Side-chain replacements in an antibody against an archaeal adenylate kinase

The target is an archaeal adenylate kinase, UniProt Q9V1V9: MSFVVIITGIPGVGKSTITRLALQRTKAKFKLINFGDLMFEEAVKAGLVNHRDEMRKLPLEIQRDLQMKVAKKISEMARQQPILLDTHATIKTPHGYLLGLPYEVIKTLNPNFIVIIEATPSEILGRRLRDLKRDRDVETEEQIQRHQDLNRAAAIAYAMHSNALIKIIENHEDKGLEEAVNELVEILDLAVKEYA

The starting binder is an antibody Fv: VH: QVQLVQSGAEVKKPGASVKVSCETSGYTFTTALISWVRQAPGHGLEWMGNITPSSGRTNYAQKLQGRVTMTTDTSTSTAYMELRSLRSDDTAVYYCARDRLWYYGLDVWGQGTLVTVSS VL: DIQMTQSPSSVSASVGDRVTITCRASQGISTTLNWFQHKPGKAPKLLIYDASSLQSGVPSRFSGSGSGTDFTLTISSLQPEDFATYYCQQASSFPWTFGQGTRLEIK

Co-folded model of the target and the binder:
């Protein structure tokens, strides 16, 4: 008995706001987990790193082992309460897009839903430009659309390795936030039956 | 074929230091950690610590903290373990092992280096 | 630190016997438990990793089981080359720790 919801979306879609509001409103007592944060916590406990910027310097094999350790920990936690898992489905690199979750990790997580938060490229670009703490190499609208397209493709690939349902939630600036939050709450409320 | 070849046996006096080398081959040195394990006569295996070759980061057993230093030279694919302020109870066979962490273990070991500490 | 306790400390057995060695962790370690065989004058040899996975080149008469805190190594039909000391080792968190060892001797 477990209920795991993966929530993803490229930077600038408003995922954090939607997640926070939905968790306040849902009837289910979800634990919110950021996959990368838990990877960092486990890496620190194992003495592999002291600072977050060292995480990307870890050899790929060690990063894969760490992902698997985190996935198993999340799966164990999901026996006790429903999990809302915040993670990147894709990671942009200079040479292409890397899928964020290998097959064995997805199989271990065994999500019920993969929720994709999306917005228009212009809305995303506008939000990124207003965020003074963001990097200086902002993607173009065309690159943003391409990144969202690949994020969807990654979610489909993850769903093929699980029985997860894919849900796309549009977060438009005008009046769309409240509807996006309600759509997520409807999904989260399904967990109430699993932990009665 | 993955191999770990260690430096030869050493005889030391109390208070001295010893540095054991572990030359690796048959895999990409930076893809795994190196653990050091020792066994004193009549005792079981004791994990001493490990090193992550890609970063130089180490974890030492609490009992050895302050006396042990582990290093690597990635250009020669070699790990080193130095134990200082030697005591007679440091007499042991010292092993290096490839450490593949949580799910793959200490899968390949060096042949061992006998270090004898006598007055 | 996670303490590993093996039982028994020694066992006397004959060729062909079934032998079982147990290992208990002081806290939950999921399946991150390894078993080693160690003969005098040789390096330790990995037998079982991740509680139950057989290392390449290890005979199928060796098997491992367990999760959480309680683990078992089984040799289904003892062979002459199996007389050695056996160690469990946890790989859940640093520091890695070994059990005290189990000596398997000829009866």
């Amino acid at each position: 008995m477990s209920f795991v919801v993966i929530i993803t979306g490229i930077p600038g879609v408003g995922k954090s706001t939607i997640t926070r509001l939905a968790l306040q409103r849902t009837k289910a007592k979800f634990k919110l987990i950021n996959f990368g944060d838990l990877m960092f916590e486990e890496a620190v406990k194992a003495g592999l790193v002291n600072h977050r910027d060292e995480m990307r310097k870890l050899p790929l094999e060690i990063q894969r082992d760490l992902q698997m350790k985190v996935a198993k920990k999340i799966s164990e936690m999901a026996r006790q309460q429903p999990i809302l898992l915040d993670t990147h489905a894709t990671i942009k690199t200079p040479h292409g897009y890397l899928l964020g979750l290998p097959y064995e990790v997805i199989k271990t997580l065994n999500p019920n839903f993969i929720v994709i938060i999306e917005a228009t490229p212009s809305e995303i670009l506008g939000r990124r430009l207003r965020d003074l703490k963001r990097d200086r190499d902002v993607e173009t609208e065309e690159q943003i659309q391409r990144h969202q397209d690949l994020n969807r493709a990654a979610a489909i690939a993850y769903a093929m390795h699980s029985n997860a349902l894919i849900k796309i939630i549009e977060n438009h600036e005008d009046k769309g936030l409240e509807e996006a939050v309600n759509e997520l709450v409807e999904i989260l409320d399904l967990a109430v039956k699993e932990y009665a | 074929q993955v191999q770990l070849v260690q430096s030869g046996a050493e005889v030391k006096k109390p208070g001295a230091s010893v540095k054991v080398s572990c030359e690796t081959s048959g895999y990409t040195f930076t893809t795994a950690l190196i653990s050091w394990v020792r066994q004193a006569p009549g005792h079981g295996l004791e994990w001493m610590g490990n090193i992550t070759p890609s970063s130089g980061r180490t974890n030492y057993a609490q009992k050895l903290q302050g006396r042990v230093t582990m290093t690597t030279d990635t250009s020669t694919s070699t790990a080193y373990m130095e134990l200082r302020s030697l005591r007679s109870d440091d007499t042991a066979v010292y092993y290096c092992a490839r450490d593949r962490l949580w799910y793959y273990g200490l899968d390949v070991w060096g042949q061992g280096t006998l270090v004898t500490v006598s007055s | 630190d996670i303490q590993m306790t093996q039982s028994p400390s020694s066992v006397s057995a004959s060729v062909g016997d079934r032998v079982t060695i147990t290992c208990r962790a002081s806290q939950g370690i999921s399946t991150t438990l390894n078993w080693f065989q160690h003969k005098p004058g040789k390096a330790p040899k990995l037998l079982i990793y991740d509680a139950s996975s057989l290392q390449s080149g290890v005979p199928s008469r060796f098997s491992g089981s367990g999760s959480g805190t309680d683990f078992t190594l089984t040799i289904s039909s003892l062979q002459p080359e199996d007389f050695a000391t056996y160690y469990c080792q946890q790989a859940s968190s640093f520091p890695w720790t070994f059990g005290q060892g189990t000596r398997l001797e000829i009866k």

Numbering runs sequentially along each chain. The prefixes H: and L: mark the antibody's heavy and light chains, and residues without a prefix belong to the target.

The site combines a loop, Gly47 to Asn50, with a helical face carrying acidic Glu61, Asp65 and Glu76, hydrophobic Ile62, Leu66 and Met68, and basic Lys69 and Lys72. All structures and binding changes here are computed, not measured. Each variant is made from, and compared with, the best design so far, called the reference.

H:Asn59, in the second heavy-chain loop, only grazes Ala46 and Gly47. If we swap in H:N59H, does the antibody hold on any differently? Yes, its predicted hold weakens. The model cannot place this variant with confidence, so no contacts explain the loss.

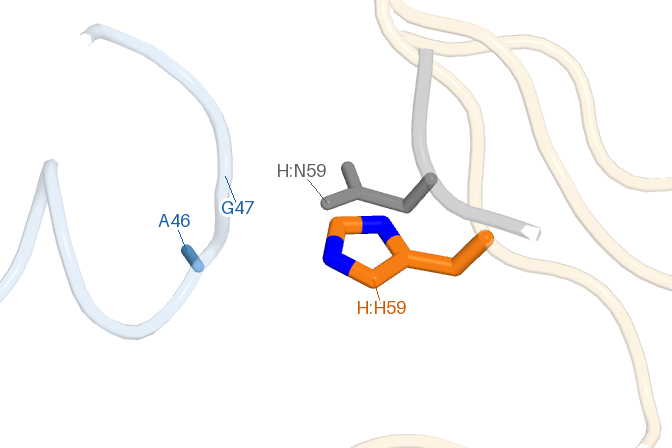
H:N59H beside Ala46 and Gly47, with the old side chain gray, the new one orange and target residues blue. Dashes in these pictures mark polar contacts in a single prediction; only those that persist from model to model count as bonds in the text.

L:Ser92, in the third light-chain loop, hydrogen-bonds to Lys69 through its backbone. Would L:S92Q bind better or worse than the reference? Neither; predicted binding is about the same, and serine stays. Glutamine keeps the backbone bond, which presumably needs no particular side chain.

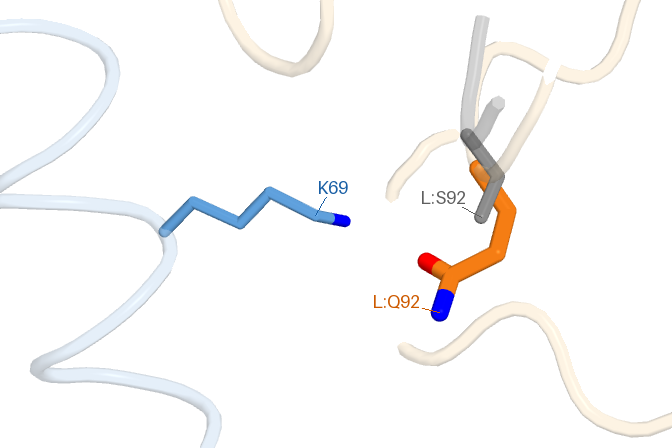
L:S92Q beside Lys69.

Does L:S92E, replacing that same serine next to Lys69, reduce the hold? No, the predicted hold becomes far firmer, and this variant is our new reference. Glutamate forms salt bridges with Lys45 and Lys69, despite lying near Glu42. Since the similarly sized glutamine makes little difference, the negative charge is the likely cause.

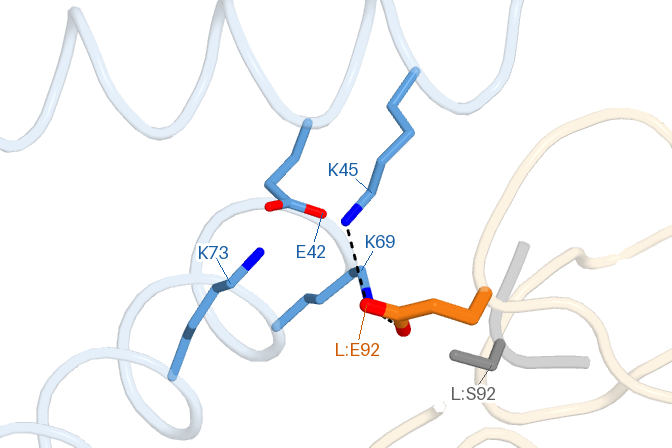
L:S92E among Glu42, Lys45, Lys69 and Lys73.

H:Arg57, in the second heavy-chain loop, rests against Leu48 and Val49 and hydrogen-bonds to Asn50 and the Gly47 backbone, while L:Glu92 pairs with its lysines. Do H:R57W and L:E92W together change the hold? Yes, predicted binding falls sharply, and no reliable pose emerges. Trading charged contacts for bulky rings is probably costly, but we cannot divide the blame.

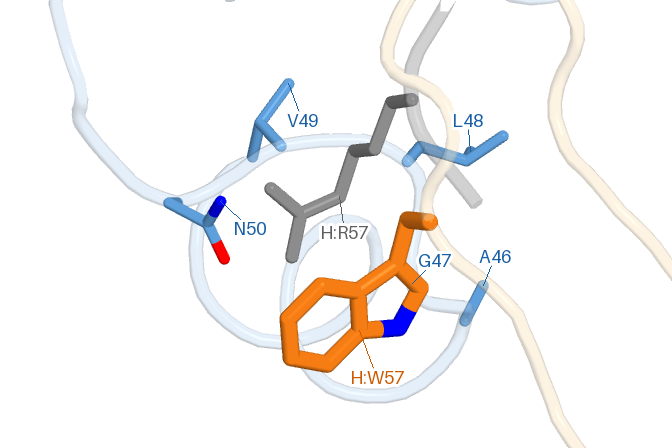
H:R57W beside the target stretch from Ala46 to Asn50.

H:Asn50, also in the second heavy-chain loop, has no lasting contact with the target. Is H:N50V better or worse than the reference? Far worse, by prediction. Valine makes no lasting contact either, but its neighbors shift: H:Leu33 leaves Leu48 for Ile62, and H:Arg57 and H:Asn59 lose contacts with Gly47. The effect may be indirect; the contacts do not settle it.

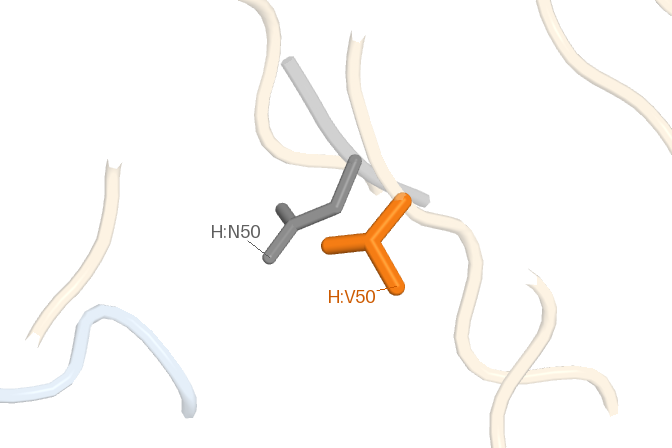
H:N50V, with no target residue near enough to draw.

H:Ala32, in the first heavy-chain loop, lacks a steady target partner, just as H:Asn50 does. Does combining H:A32Y with H:N50Y loosen the hold? No, the modelled hold tightens, and both replacements carry forward. H:Tyr32 lies against Glu61, while H:Tyr50 meets Leu48 and hydrogen-bonds to the backbone of Ala46, Gly47 and Leu48. Nearby, H:Arg57 gains a salt bridge to Glu54. The longer side chains seem to span gaps, though neither can be credited alone.

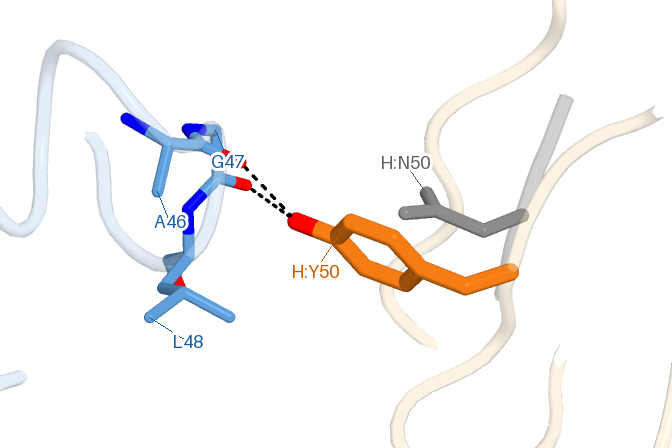
H:N50Y beside Ala46, Gly47 and Leu48.

H:Trp102, in the third heavy-chain loop, nestles among Ala46, Asp65, Leu66 and Lys69. If we put in H:W102I, does anything change? Yes, predicted binding drops. Of those partners isoleucine keeps only Lys69, suggesting that it covers too little of this surface.

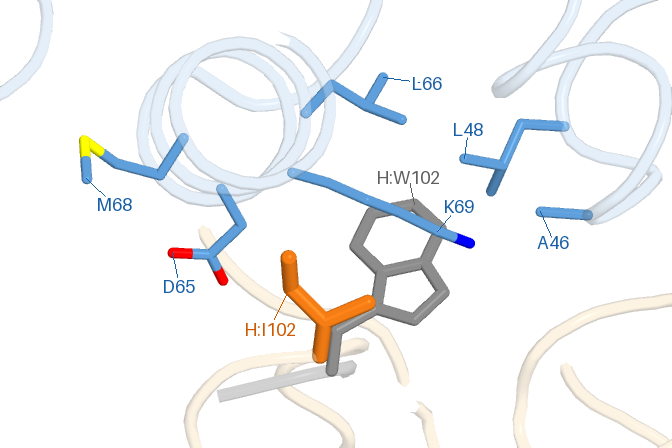
H:W102I with Ala46, Leu48, Asp65, Leu66, Met68 and Lys69.

Would H:W102D, taking the same tryptophan off that patch, bind better or worse than the reference? Far worse, the model predicts, and it offers no dependable pose. Plausibly, aspartate both gives up the ring's packing and brings a negative charge near Asp65.

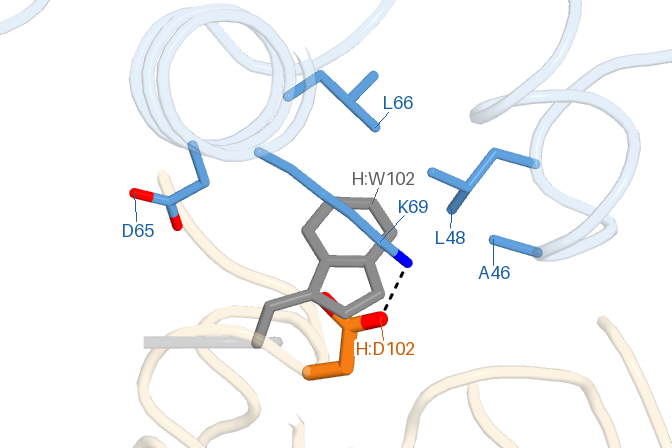
H:W102D with Ala46, Leu48, Asp65, Leu66 and Lys69.

And does H:W102Y, again replacing the tryptophan against Leu66 and Lys69, weaken the hold? No, the computed hold is firmer, making this the reference. Tyrosine lies against Asp65 and Lys69 and bonds to Asp65 through its backbone, while H:Leu101 gains contact with Asp65 and Leu66. A smaller ring may preserve packing while letting the loop settle closer.

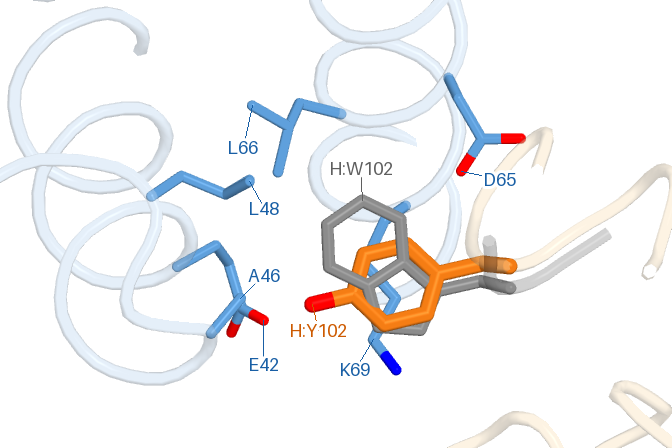
H:W102Y with Glu42, Ala46, Leu48, Asp65, Leu66 and Lys69.

Next door, H:Tyr103 stretches across Asp65, Met68, Lys69 and Lys72, its backbone bonded to Asp65. Does the antibody hold differently with H:Y103E? Yes, it is predicted to hold far less well. Glutamate retains the backbone bond and the Met68 contact, but sits close to Asp65 and forms no salt bridge with the lysines. Repulsion and lost packing probably both contribute.

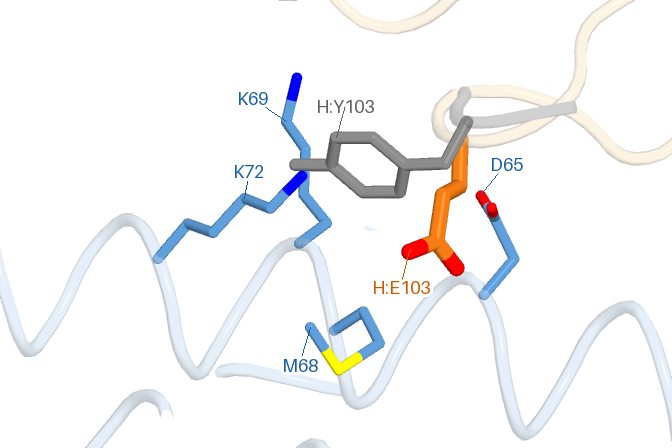
H:Y103E with Asp65, Met68, Lys69 and Lys72.

L:Thr32, in the first light-chain loop, does not consistently touch the target. Should we expect better or worse binding from L:T32W? Better; predicted binding improves, and the replacement joins the reference. Tryptophan leans on Lys69 and Lys72, and L:Ser30 gains a hydrogen bond to Glu76. A broad ring likely suits the long hydrocarbon stems of these lysines.

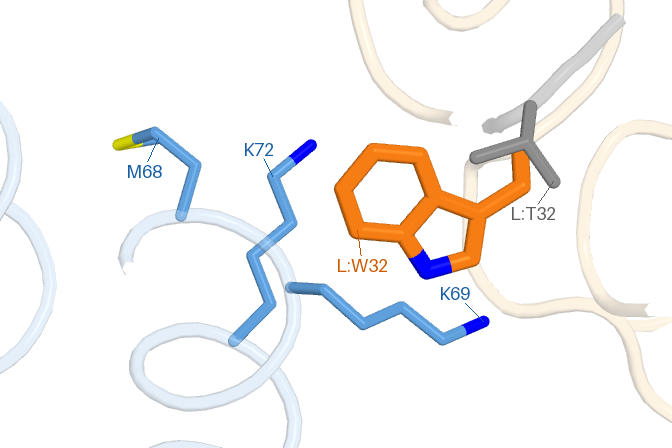
L:T32W beside Met68, Lys69 and Lys72.

H:Tyr102 now touches Leu66 and Lys69 and keeps its backbone bond to Asp65. Does H:Y102N reduce the hold? Yes, the predicted hold is reduced. Asparagine hydrogen-bonds to Lys69 and the Asp65 backbone but loses Leu66, and H:Leu101 comes off Ile62. Polar bonds apparently do not make up for an aromatic ring here.

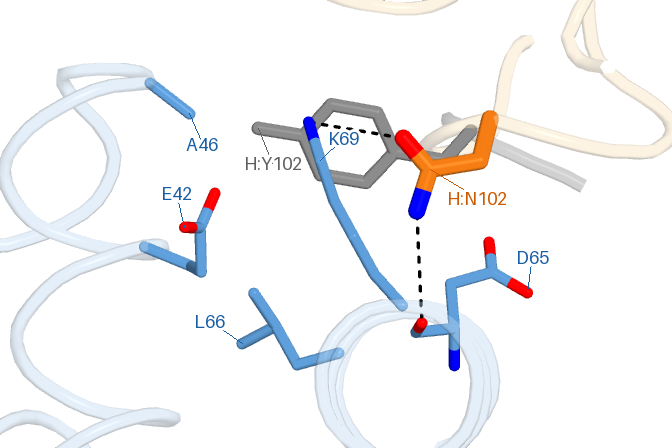
H:Y102N with Glu42, Ala46, Asp65, Leu66 and Lys69.

L:Ser30, in the first light-chain loop, hydrogen-bonds to Glu76. If we swap in L:S30R, does the hold change? Yes, the modelled hold slips. Arginine makes a salt bridge with Glu76 but also presses against Lys73, whose positive charge may outweigh that benefit.

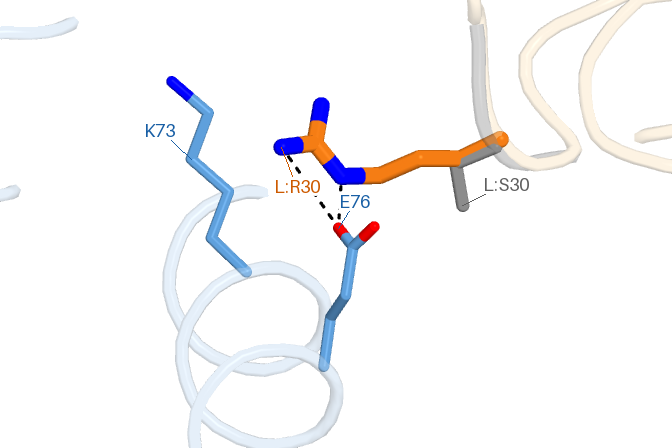
L:S30R beside Lys73 and Glu76.

L:Glu92 now engages Lys69 through a salt bridge and a backbone hydrogen bond. Is L:E92D better or worse? Neither; predicted binding is about level, so glutamate stays. Aspartate keeps both interactions, suggesting that charge matters more than length here.

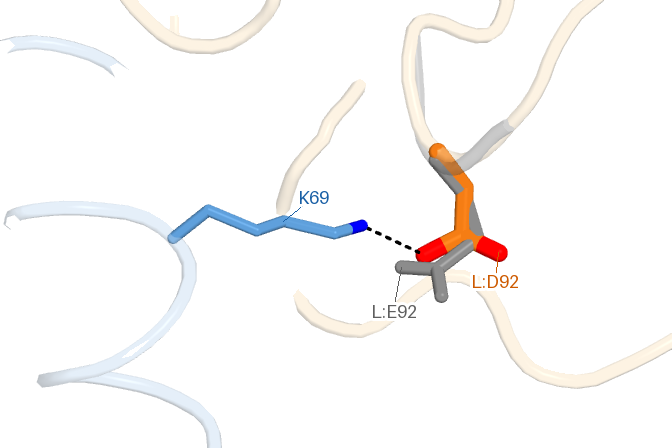
L:E92D beside Lys69.

The best design overall carries H:A32Y, H:N50Y, H:W102Y, L:T32W and L:S92E. Its interface is modelled with confidence, and it is predicted to bind far better than the start: VH: QVQLVQSGAEVKKPGASVKVSCETSGYTFTTYLISWVRQAPGHGLEWMGYITPSSGRTNYAQKLQGRVTMTTDTSTSTAYMELRSLRSDDTAVYYCARDRLYYYGLDVWGQGTLVTVSS VL: DIQMTQSPSSVSASVGDRVTITCRASQGISTWLNWFQHKPGKAPKLLIYDASSLQSGVPSRFSGSGSGTDFTLTISSLQPEDFATYYCQQAESFPWTFGQGTRLEIK

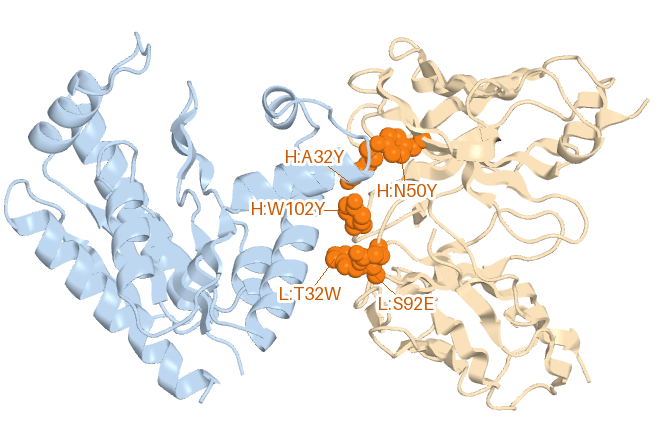
The whole final complex, with the target pale blue, the binder pale orange and side chains that differ from the start as orange spheres.

So what does this target want from a binder? Along the helix, the predictions favor aromatic rings: tyrosine at H:102 and H:103 and tryptophan at L:32, around Asp65, Leu66, Lys69 and Lys72. They also favor an acid of either length at L:92, facing Lys69. At the target's loop, they favor H:Tyr50 bonding to the backbone, tested only together with H:Tyr32 against Glu61, with H:Arg57 and H:Asn59 retained.

The predictions go against isoleucine, aspartate or asparagine at H:102, glutamate at H:103, valine at H:50, histidine at H:59, arginine at L:30, and the pair of tryptophans at H:57 and L:92. Because acids and bases lie close together on this surface, a new charge has to be weighed against all its neighbors.